# Side-chain chemistry at the interface of a minibinder and a CopG family protein

A surface that mixes exposed aromatic rings with charged groups poses a chemical problem: a binder must cover the nonpolar patches without leaving nearby charges stripped of water and unpaired. The site studied here, on a CopG family ribbon-helix-helix protein from the Terrabacteria group, presented such a mixture to an 81-residue minibinder.

Target sequence: MDRKSQAPVSTRYPSDTLKRLDRRARTEGHSRSMLIQRYVAEGIEMDEHPGIVFRSGPAGRRPGLVSGADVWEVVAVHRSFDDIERTADWLDQSASAIEAALRYYEAHRAEIDEWIQRNEEAAEAAERVARAQQAAS

Starting binder sequence: SQEERLREASELDPDVIRAIVASAESADSAYLAFKYAFHKYFGSIASSREEKRRYFRKLNRELVRVLKEAGFTDISPEMLR

Predicted structure:
Amino acid sequence: MDRKSQAPVSTRYPSDTLKRLDRRARTEGHSRSMLIQRYVAEGIEMDEHPGIVFRSGPAGRRPGLVSGADVWEVVAVHRSFDDIERTADWLDQSASAIEAALRYYEAHRAEIDEWIQRNEEAAEAAERVARAQQAAS
Amino acid sequence: SQEERLREASELDPDVIRAIVASAESADSAYLAFKYAFHKYFGSIASSREEKRRYFRKLNRELVRVLKEAGFTDISPEMLR
């Protein structure tokens, strides 16, 4: 039987750090605790996956390459090409950047598959609407 | 025919973009869905990086125009490139 949670960990921060966290929490609509958990987890991920960063947008916080492509985007294109060099050329990225995204994917399959599926469903729904309108005209 | 192949190659041009925007919750989510659609269609038919860039710039400008017409205000600098 798995444990539900760990006991809380108390940590002291410089007052300026806490002020910056609170300001960002207000701006993003999150609690201080949530941002601490996020930043700690992402810091570890970035150390383990050089070249991966995290960016926020209204669609959600997502991993991507420093150079601009999201990890879900790299994975989706690589599925089509099945060739790292072609993927890199298509996305205007280095081969090593593509490899970094694929390695992140191997460790985070469910997360990235969810991003791909969400965008696929939106695109396919739009394609159906467009075809229906063209057929009606 | 070549016209049919070119028409098929551009089938997500204006109508798909408009449909993506019409159902989008944010400009960000529209952009992600647009990128998925773009890679799907042009990844299978574009033969060069320059051809891909040309199509992407054309369609991205159309996406931004439609987003602005629809009243979205969360258009990121990345989308304006």

All structures and binding changes were computational predictions rather than measurements. Each variant was made from the running best, initially the starting design, and compared with it. Target residues are identified as such; all others belong to the binder.

## 1. A33L+K35D

A33L+K35D gave a large predicted loss. The variant could not be placed reliably, leaving its contacts unknown. Lys35, in helix 2, had packed against target Trp72 and formed a salt bridge with target Glu73, which aspartate would probably repel. Leucine may also have crowded the spot where Ala33 grazed the target.

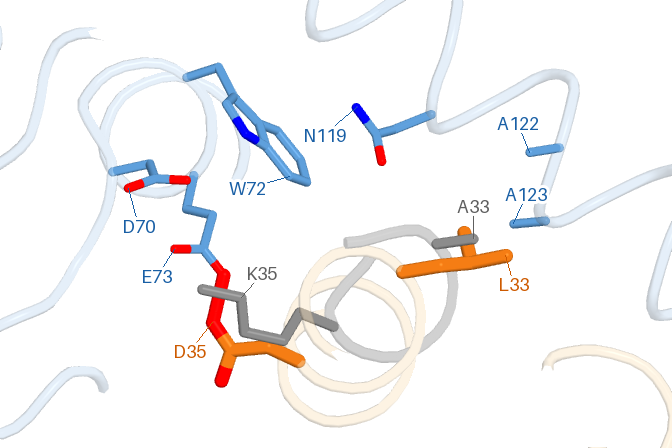
K35D and A33L near target Glu73 and Ala122, with old side chains in gray, new ones in orange and target residues in blue. These views use one predicted model apiece and draw its polar contacts as dashes; a bond that most other predictions lack is treated as absent in the text.

## 2. G43K+K58R

G43K+K58R left the modelled interaction essentially unchanged. The loop residue Gly43 had only brushed target Phe81 and Trp90, whereas lysine hydrogen-bonded to target Ser80, without evident benefit. Position 58 made no lasting contact in either form. Neither mutation was kept.

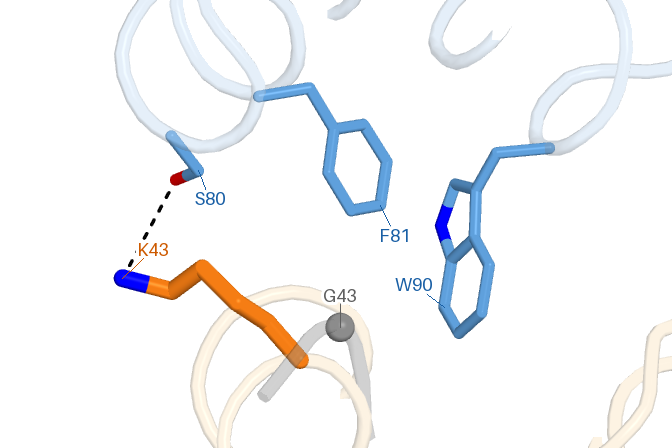
G43K beside target Ser80, Phe81 and Trp90.

## 3. E11D+L32S+K35E

With E11D+L32S+K35E, the modelled interaction became much weaker. Leu32 had rested against target Arg62, Trp72 and Trp115, packing that the small, polar serine lost. Glu35 replaced a salt bridge with a negative charge near target Asp70 and Glu73. Either change could explain the result, while position 11 stayed outside the interface.

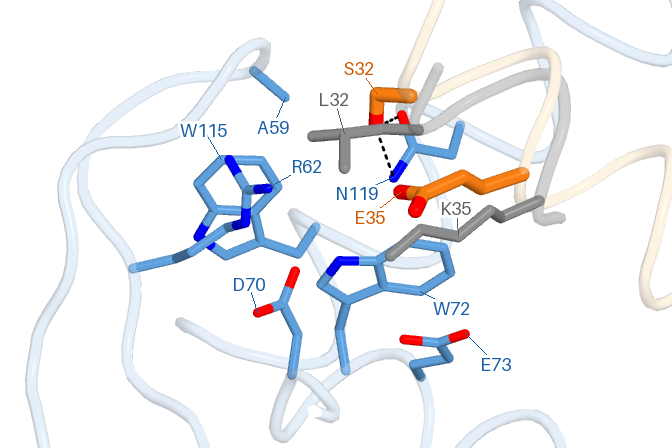
L32S and K35E among target Arg62, Asp70, Trp72, Glu73 and Trp115.

## 4. H39T+R49N+K52V

H39T+R49N+K52V was expected neither to help nor to hurt, and was not retained. Thr39 lost histidine's hydrogen bonds to target Glu73 and Trp90 but still touched target Val77. In helix 3, Asn49 gave up salt bridges to target Asp89 and Asp92, and Val52 kept only its packing against target Trp90. These polar bonds may have been dispensable, or offset by new contacts such as those of Phe42 with target Val77 and Phe81.

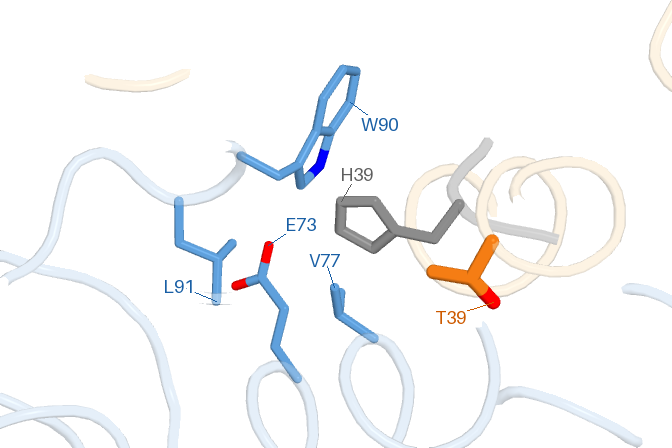
H39T with target Glu73, Val77 and Trp90.

## 5. V16Q+S29K+Y36Q

A large predicted loss followed V16Q+S29K+Y36Q. Tyr36 had lain against target Trp72, Asn119, Glu120 and Ala123, hydrogen-bonding to the glutamate. Glutamine lost that bond and the alanine contact, suggesting that the phenol ring fitted better. However, Lys29 now pressed on target Ala59 and Gln16 put a polar group at the interface edge, so the cause was not isolated.

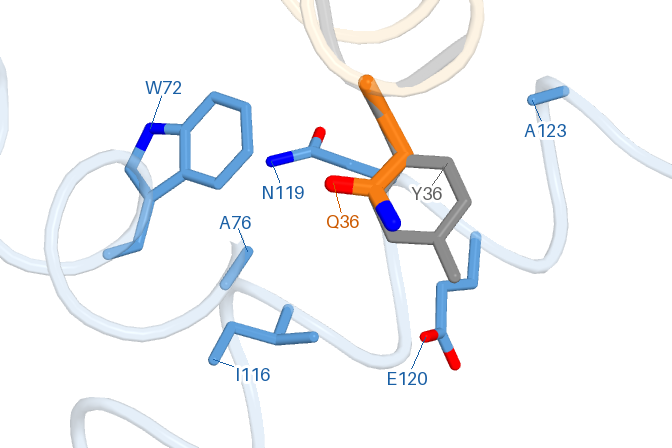
Y36Q among target Trp72, Asn119, Glu120 and Ala123.

## 6. K35E+F38L+K40E

K35E+F38L+K40E was expected to hurt binding severely, and no dependable complex emerged. Lys35 had paired with target Glu73, and Lys40 with target Glu124 and Glu127, so reversing both charges probably turned attraction into repulsion. F38L also removed a ring that had leaned on target Trp90.

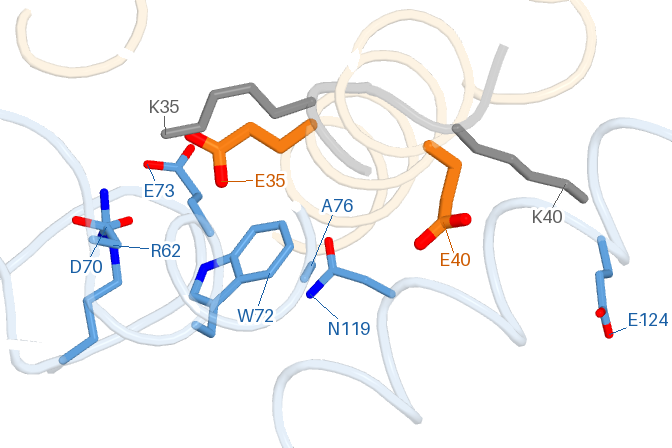
K35E and K40E with target Asp70, Glu73 and Glu124.

## 7. D15L+H39L

D15L+H39L produced a predicted gain and became the running best. Leu39 exchanged histidine's hydrogen bonds for nonpolar contact with target Ala76, Val77 and Trp90. In helix 1, Leu15 packed against target Gln134 instead of hydrogen-bonding to it, while nearby Leu12 settled onto target Ala130 and Arg131. Better hydrophobic burial was a plausible cause, although the two mutations' shares could not be separated.

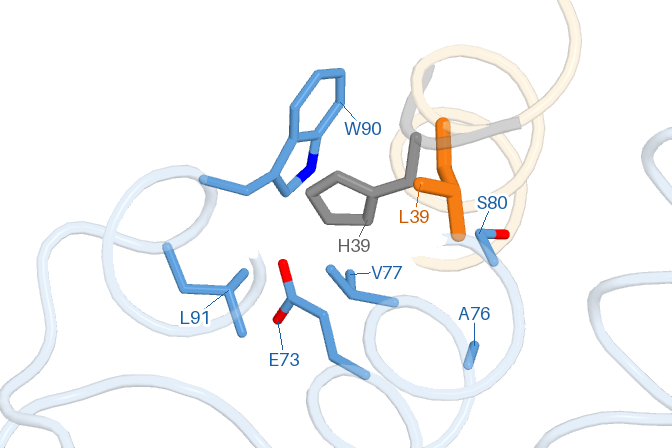
H39L beside target Ala76, Val77 and Trp90.

## 8. S26I+R49L+D74Y

The modelled interaction weakened sharply with S26I+R49L+D74Y. Leu49 lost the salt bridges to target Asp89 and Asp92, though variant 4 had tolerated their removal. The trouble may therefore have lain at target Pro58, where bulkier isoleucine replaced Ser26 and Tyr74 retained little of aspartate's contact.

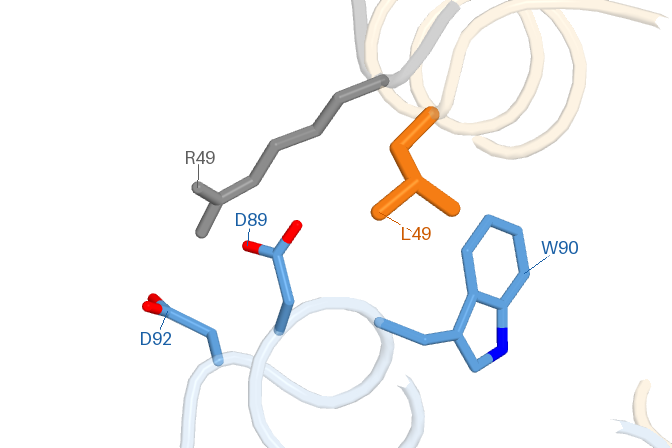
R49L near target Asp89, Trp90 and Asp92.

## 9. L15F+D28L+K40F

L15F+D28L+K40F brought a large predicted loss, with no trustworthy binding orientation. Asp28 had hydrogen-bonded to the backbone of target Ala59 and formed a salt bridge with target Arg62; a leucine side chain can do neither. The two bulky phenylalanines may also have contributed.

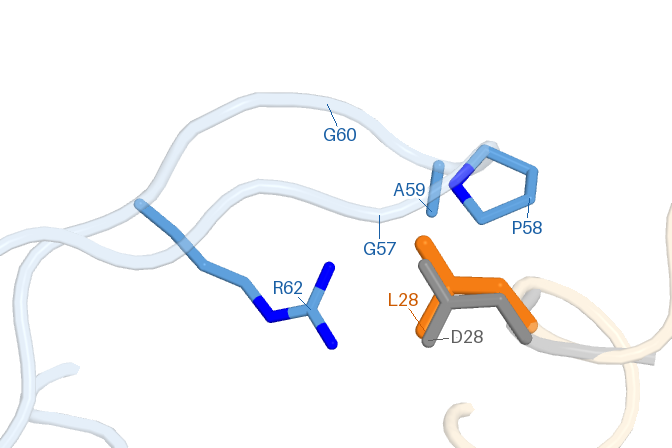
D28L, laid onto the earlier design's pose, beside target Pro58, Ala59 and Arg62.

## 10. V16M+D28M+A37F

V16M+D28M+A37F made the modelled interaction far weaker. Met16 kept valine's contacts, and position 37 still only skimmed target Ala123. Met28 touched target Ala59 but lost aspartate's hydrogen bond, salt bridge and wider packing along that loop, making it the likeliest cause.

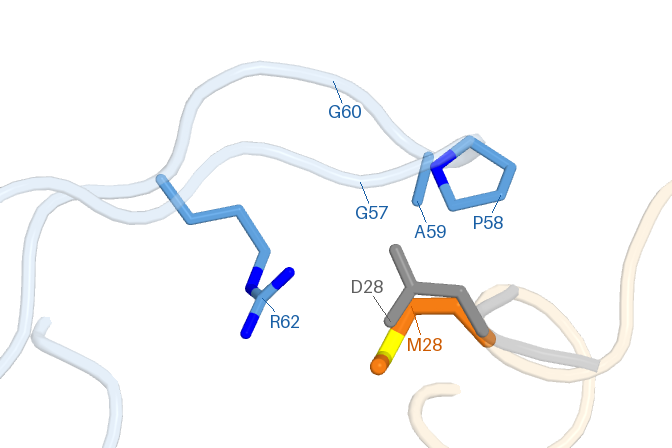
D28M with target Gly57, Pro58, Ala59 and Arg62.

## 11. D28M+Y36F+F38Y

For D28M+Y36F+F38Y, the predicted loss was large and the binder's placement uncertain. The carboxylate of Asp28 was removed together with the Tyr36 hydroxyl that had bonded to target Glu120, while position 38 gained a hydroxyl near target Trp90. Losing two polar anchors offered a reasonable, unproven explanation.

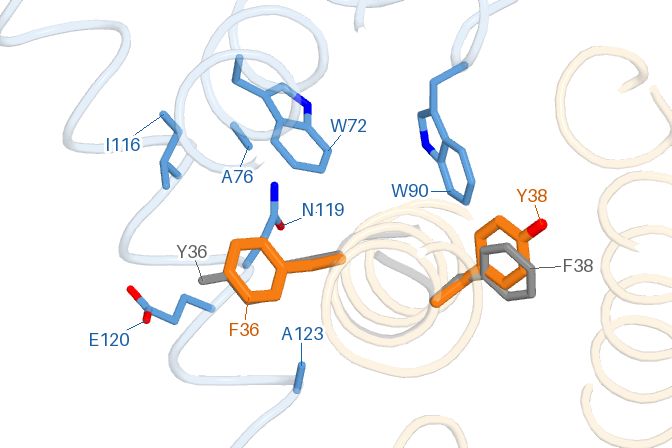
Y36F and F38Y with target Trp72, Trp90 and Glu120.

## 12. A19V+D28W

A19V+D28W was expected to hurt greatly, and yielded no reliable arrangement of the two chains. A large, neutral indole was presumably a poor substitute for aspartate beside target Arg62. Valine might also have disturbed the fit of Ala19 against target Ala126 and Val129.

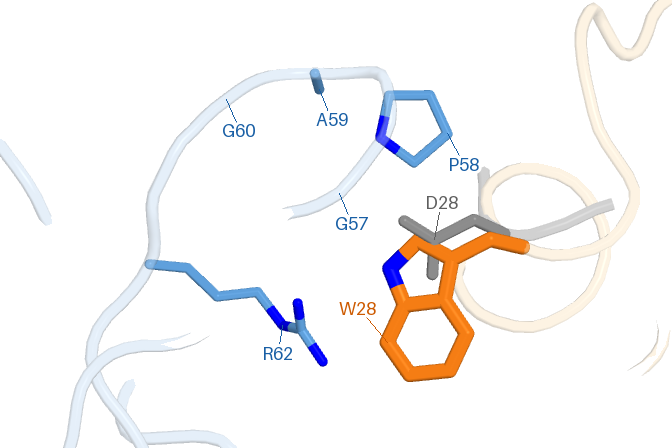
D28W near target Pro58, Ala59 and Arg62.

## 13. I20V+S26I

I20V+S26I led to a steep predicted loss, leaving the bound geometry unresolved. Valine shortened a side chain that had reached target Ala126, and isoleucine enlarged one beside target Pro58. S26I had also appeared in variant 8, hinting that this loop position preferred a small or polar residue.

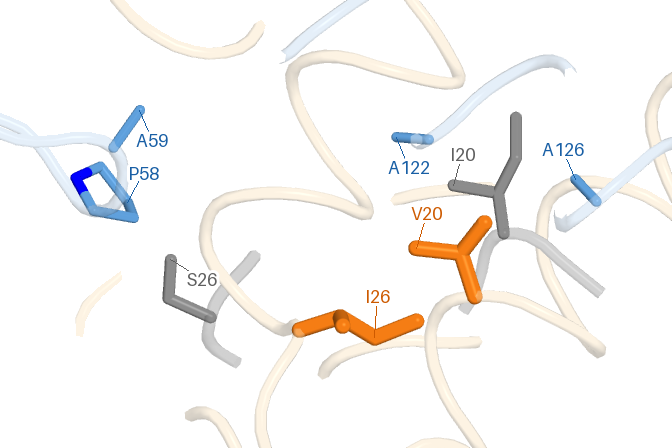
I20V and S26I with target Pro58 and Ala126.

## 14. A46V+K52R

Predicted binding held steady with A46V+K52R, and the running best stood. Arg52 preserved lysine's contacts with target Trp90 and added a salt bridge to target Asp89, perhaps worth little because water competes for surface charges. Val46, like the alanine it replaced, had no consistent target contact.

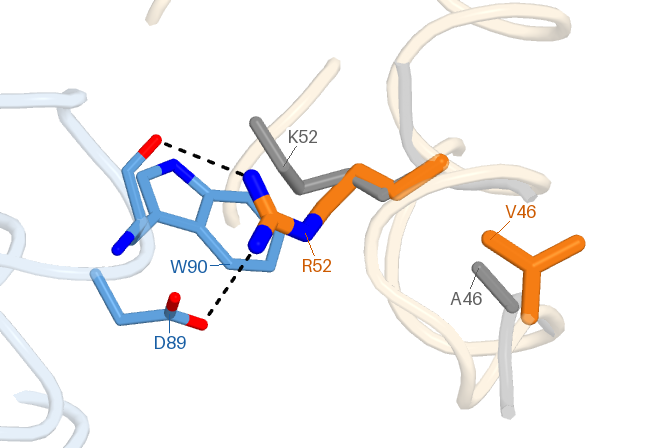
K52R and A46V with target Asp89 and Trp90.

## 15. Y41L+S44D+A46V

With Y41L+S44D+A46V, the modelled interaction grew stronger, and this variant became the running best. Leu41 largely relinquished tyrosine's contacts with target Ala123 and Glu127, Asp44 came just within reach of target Arg86, and Val46 now met target Trp90. Leu39 additionally reached target Ser80 and Phe81. Since A46V had brought no gain in variant 14, the combination may have let helix 2 and the following loop sit differently.

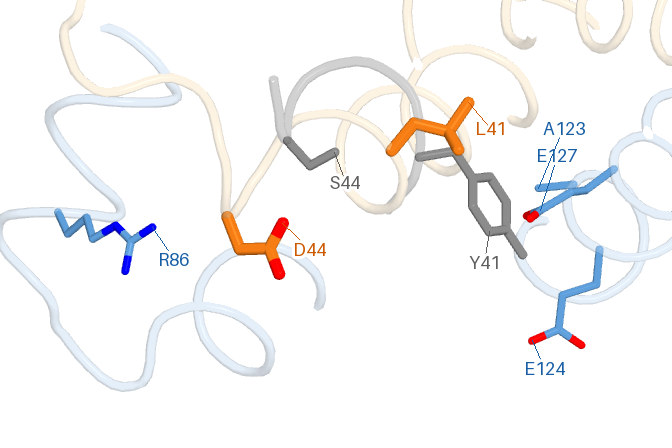
Y41L and S44D with target Arg86, Ala123 and Glu127.

## 16. L39G+R49K

L39G+R49K incurred a large predicted loss. Lys49 kept both of arginine's salt bridges, whereas Gly39 lost nearly all of leucine's packing against target Ala76, Val77, Ser80, Phe81 and Trp90. The emptied patch was the probable cause, possibly compounded by glycine's tendency to destabilize helices.

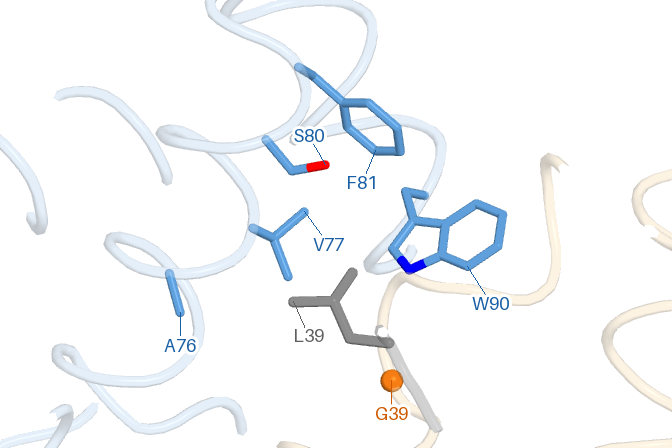
L39G among target Ala76, Val77, Ser80, Phe81 and Trp90.

## 17. F42M+K52L+D74L

F42M+K52L+D74L weakened the modelled interaction greatly. Although Met42 gained packing against target Phe81 and Trp90, Leu52 lost the hydrogen bond to that tryptophan's backbone, and Leu74 parted from target Pro58. Variant 4 had tolerated losing the same bond, which cast some suspicion on D74L, but the contacts did not settle the cause.

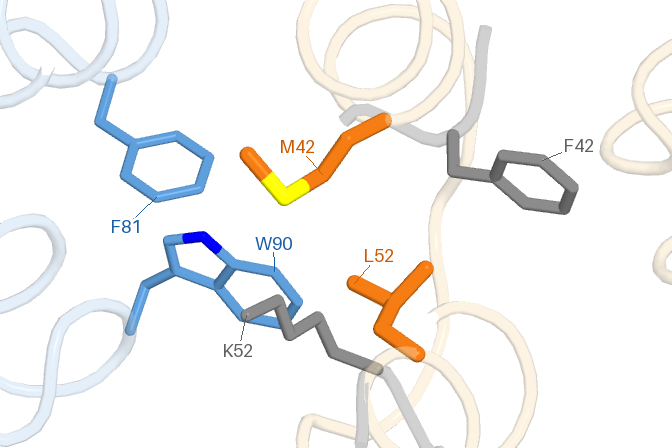
F42M and K52L beside target Phe81 and Trp90.

## 18. L12E+L39D

L12E+L39D was expected to hurt binding. Glu12 loosened leucine's contacts with target Ala130 and Arg131, and Asp39 placed a negative charge near target Glu73. Aspartate still touched target Val77 and hydrogen-bonded to target Trp90, perhaps explaining why the predicted loss was smaller than in variant 16.

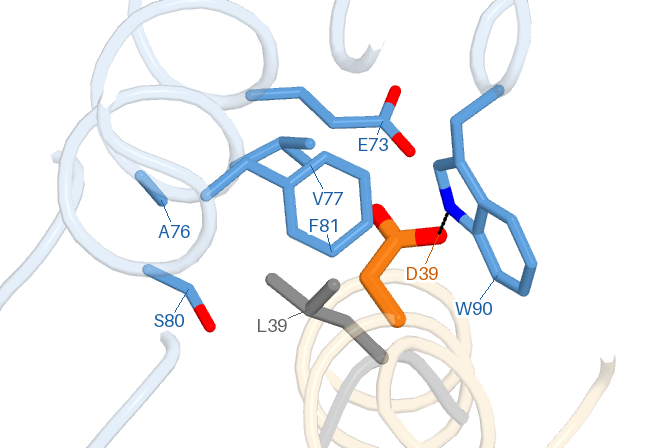
L39D with target Glu73, Val77 and Trp90.

## The resulting design and the site's preferences

The best design overall was variant 15, which carried D15L+H39L+Y41L+S44D+A46V. It had a confidently modelled interface and showed a predicted gain over the start.

Final binder sequence: SQEERLREASELDPLVIRAIVASAESADSAYLAFKYAFLKLFGDIVSSREEKRRYFRKLNRELVRVLKEAGFTDISPEMLR

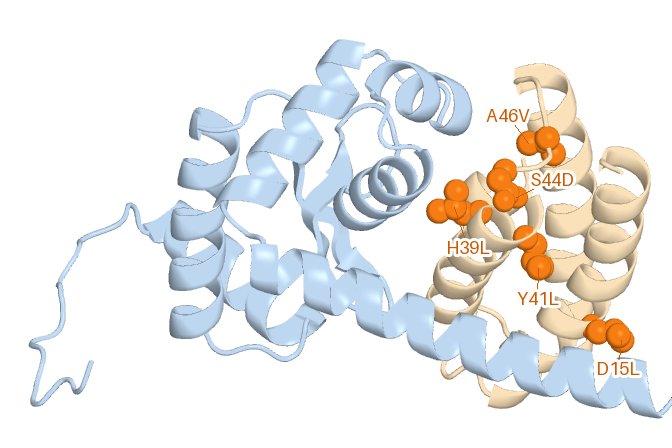
The final complex, with the target in pale blue, the binder in pale orange and side chains that differ from the start as orange spheres.

Because mutations always came in groups, preferences at single positions remained inferences. The predictions favored an interface carried by helix 2: aspartate at 28 for target Ala59 and Arg62, leucine at 32 against target Trp72 and Trp115, lysine at 35 opposite target Glu73, and tyrosine at 36 reaching target Glu120. They also favored leucine at 39 on the patch around target Val77 and Trp90, leucines at 12 and 15 near target Ala130, and Leu41, Asp44 and Val46 as a set.

The predictions disfavored variants with hydrophobic replacements for Asp28, acidic residues at 35 or 39, a much smaller side chain at 32, glycine at 39, or bulkier hydrophobic residues at 26 and 74 beside target Pro58. Extra polar bonds from positions 43 and 52 brought no predicted benefit.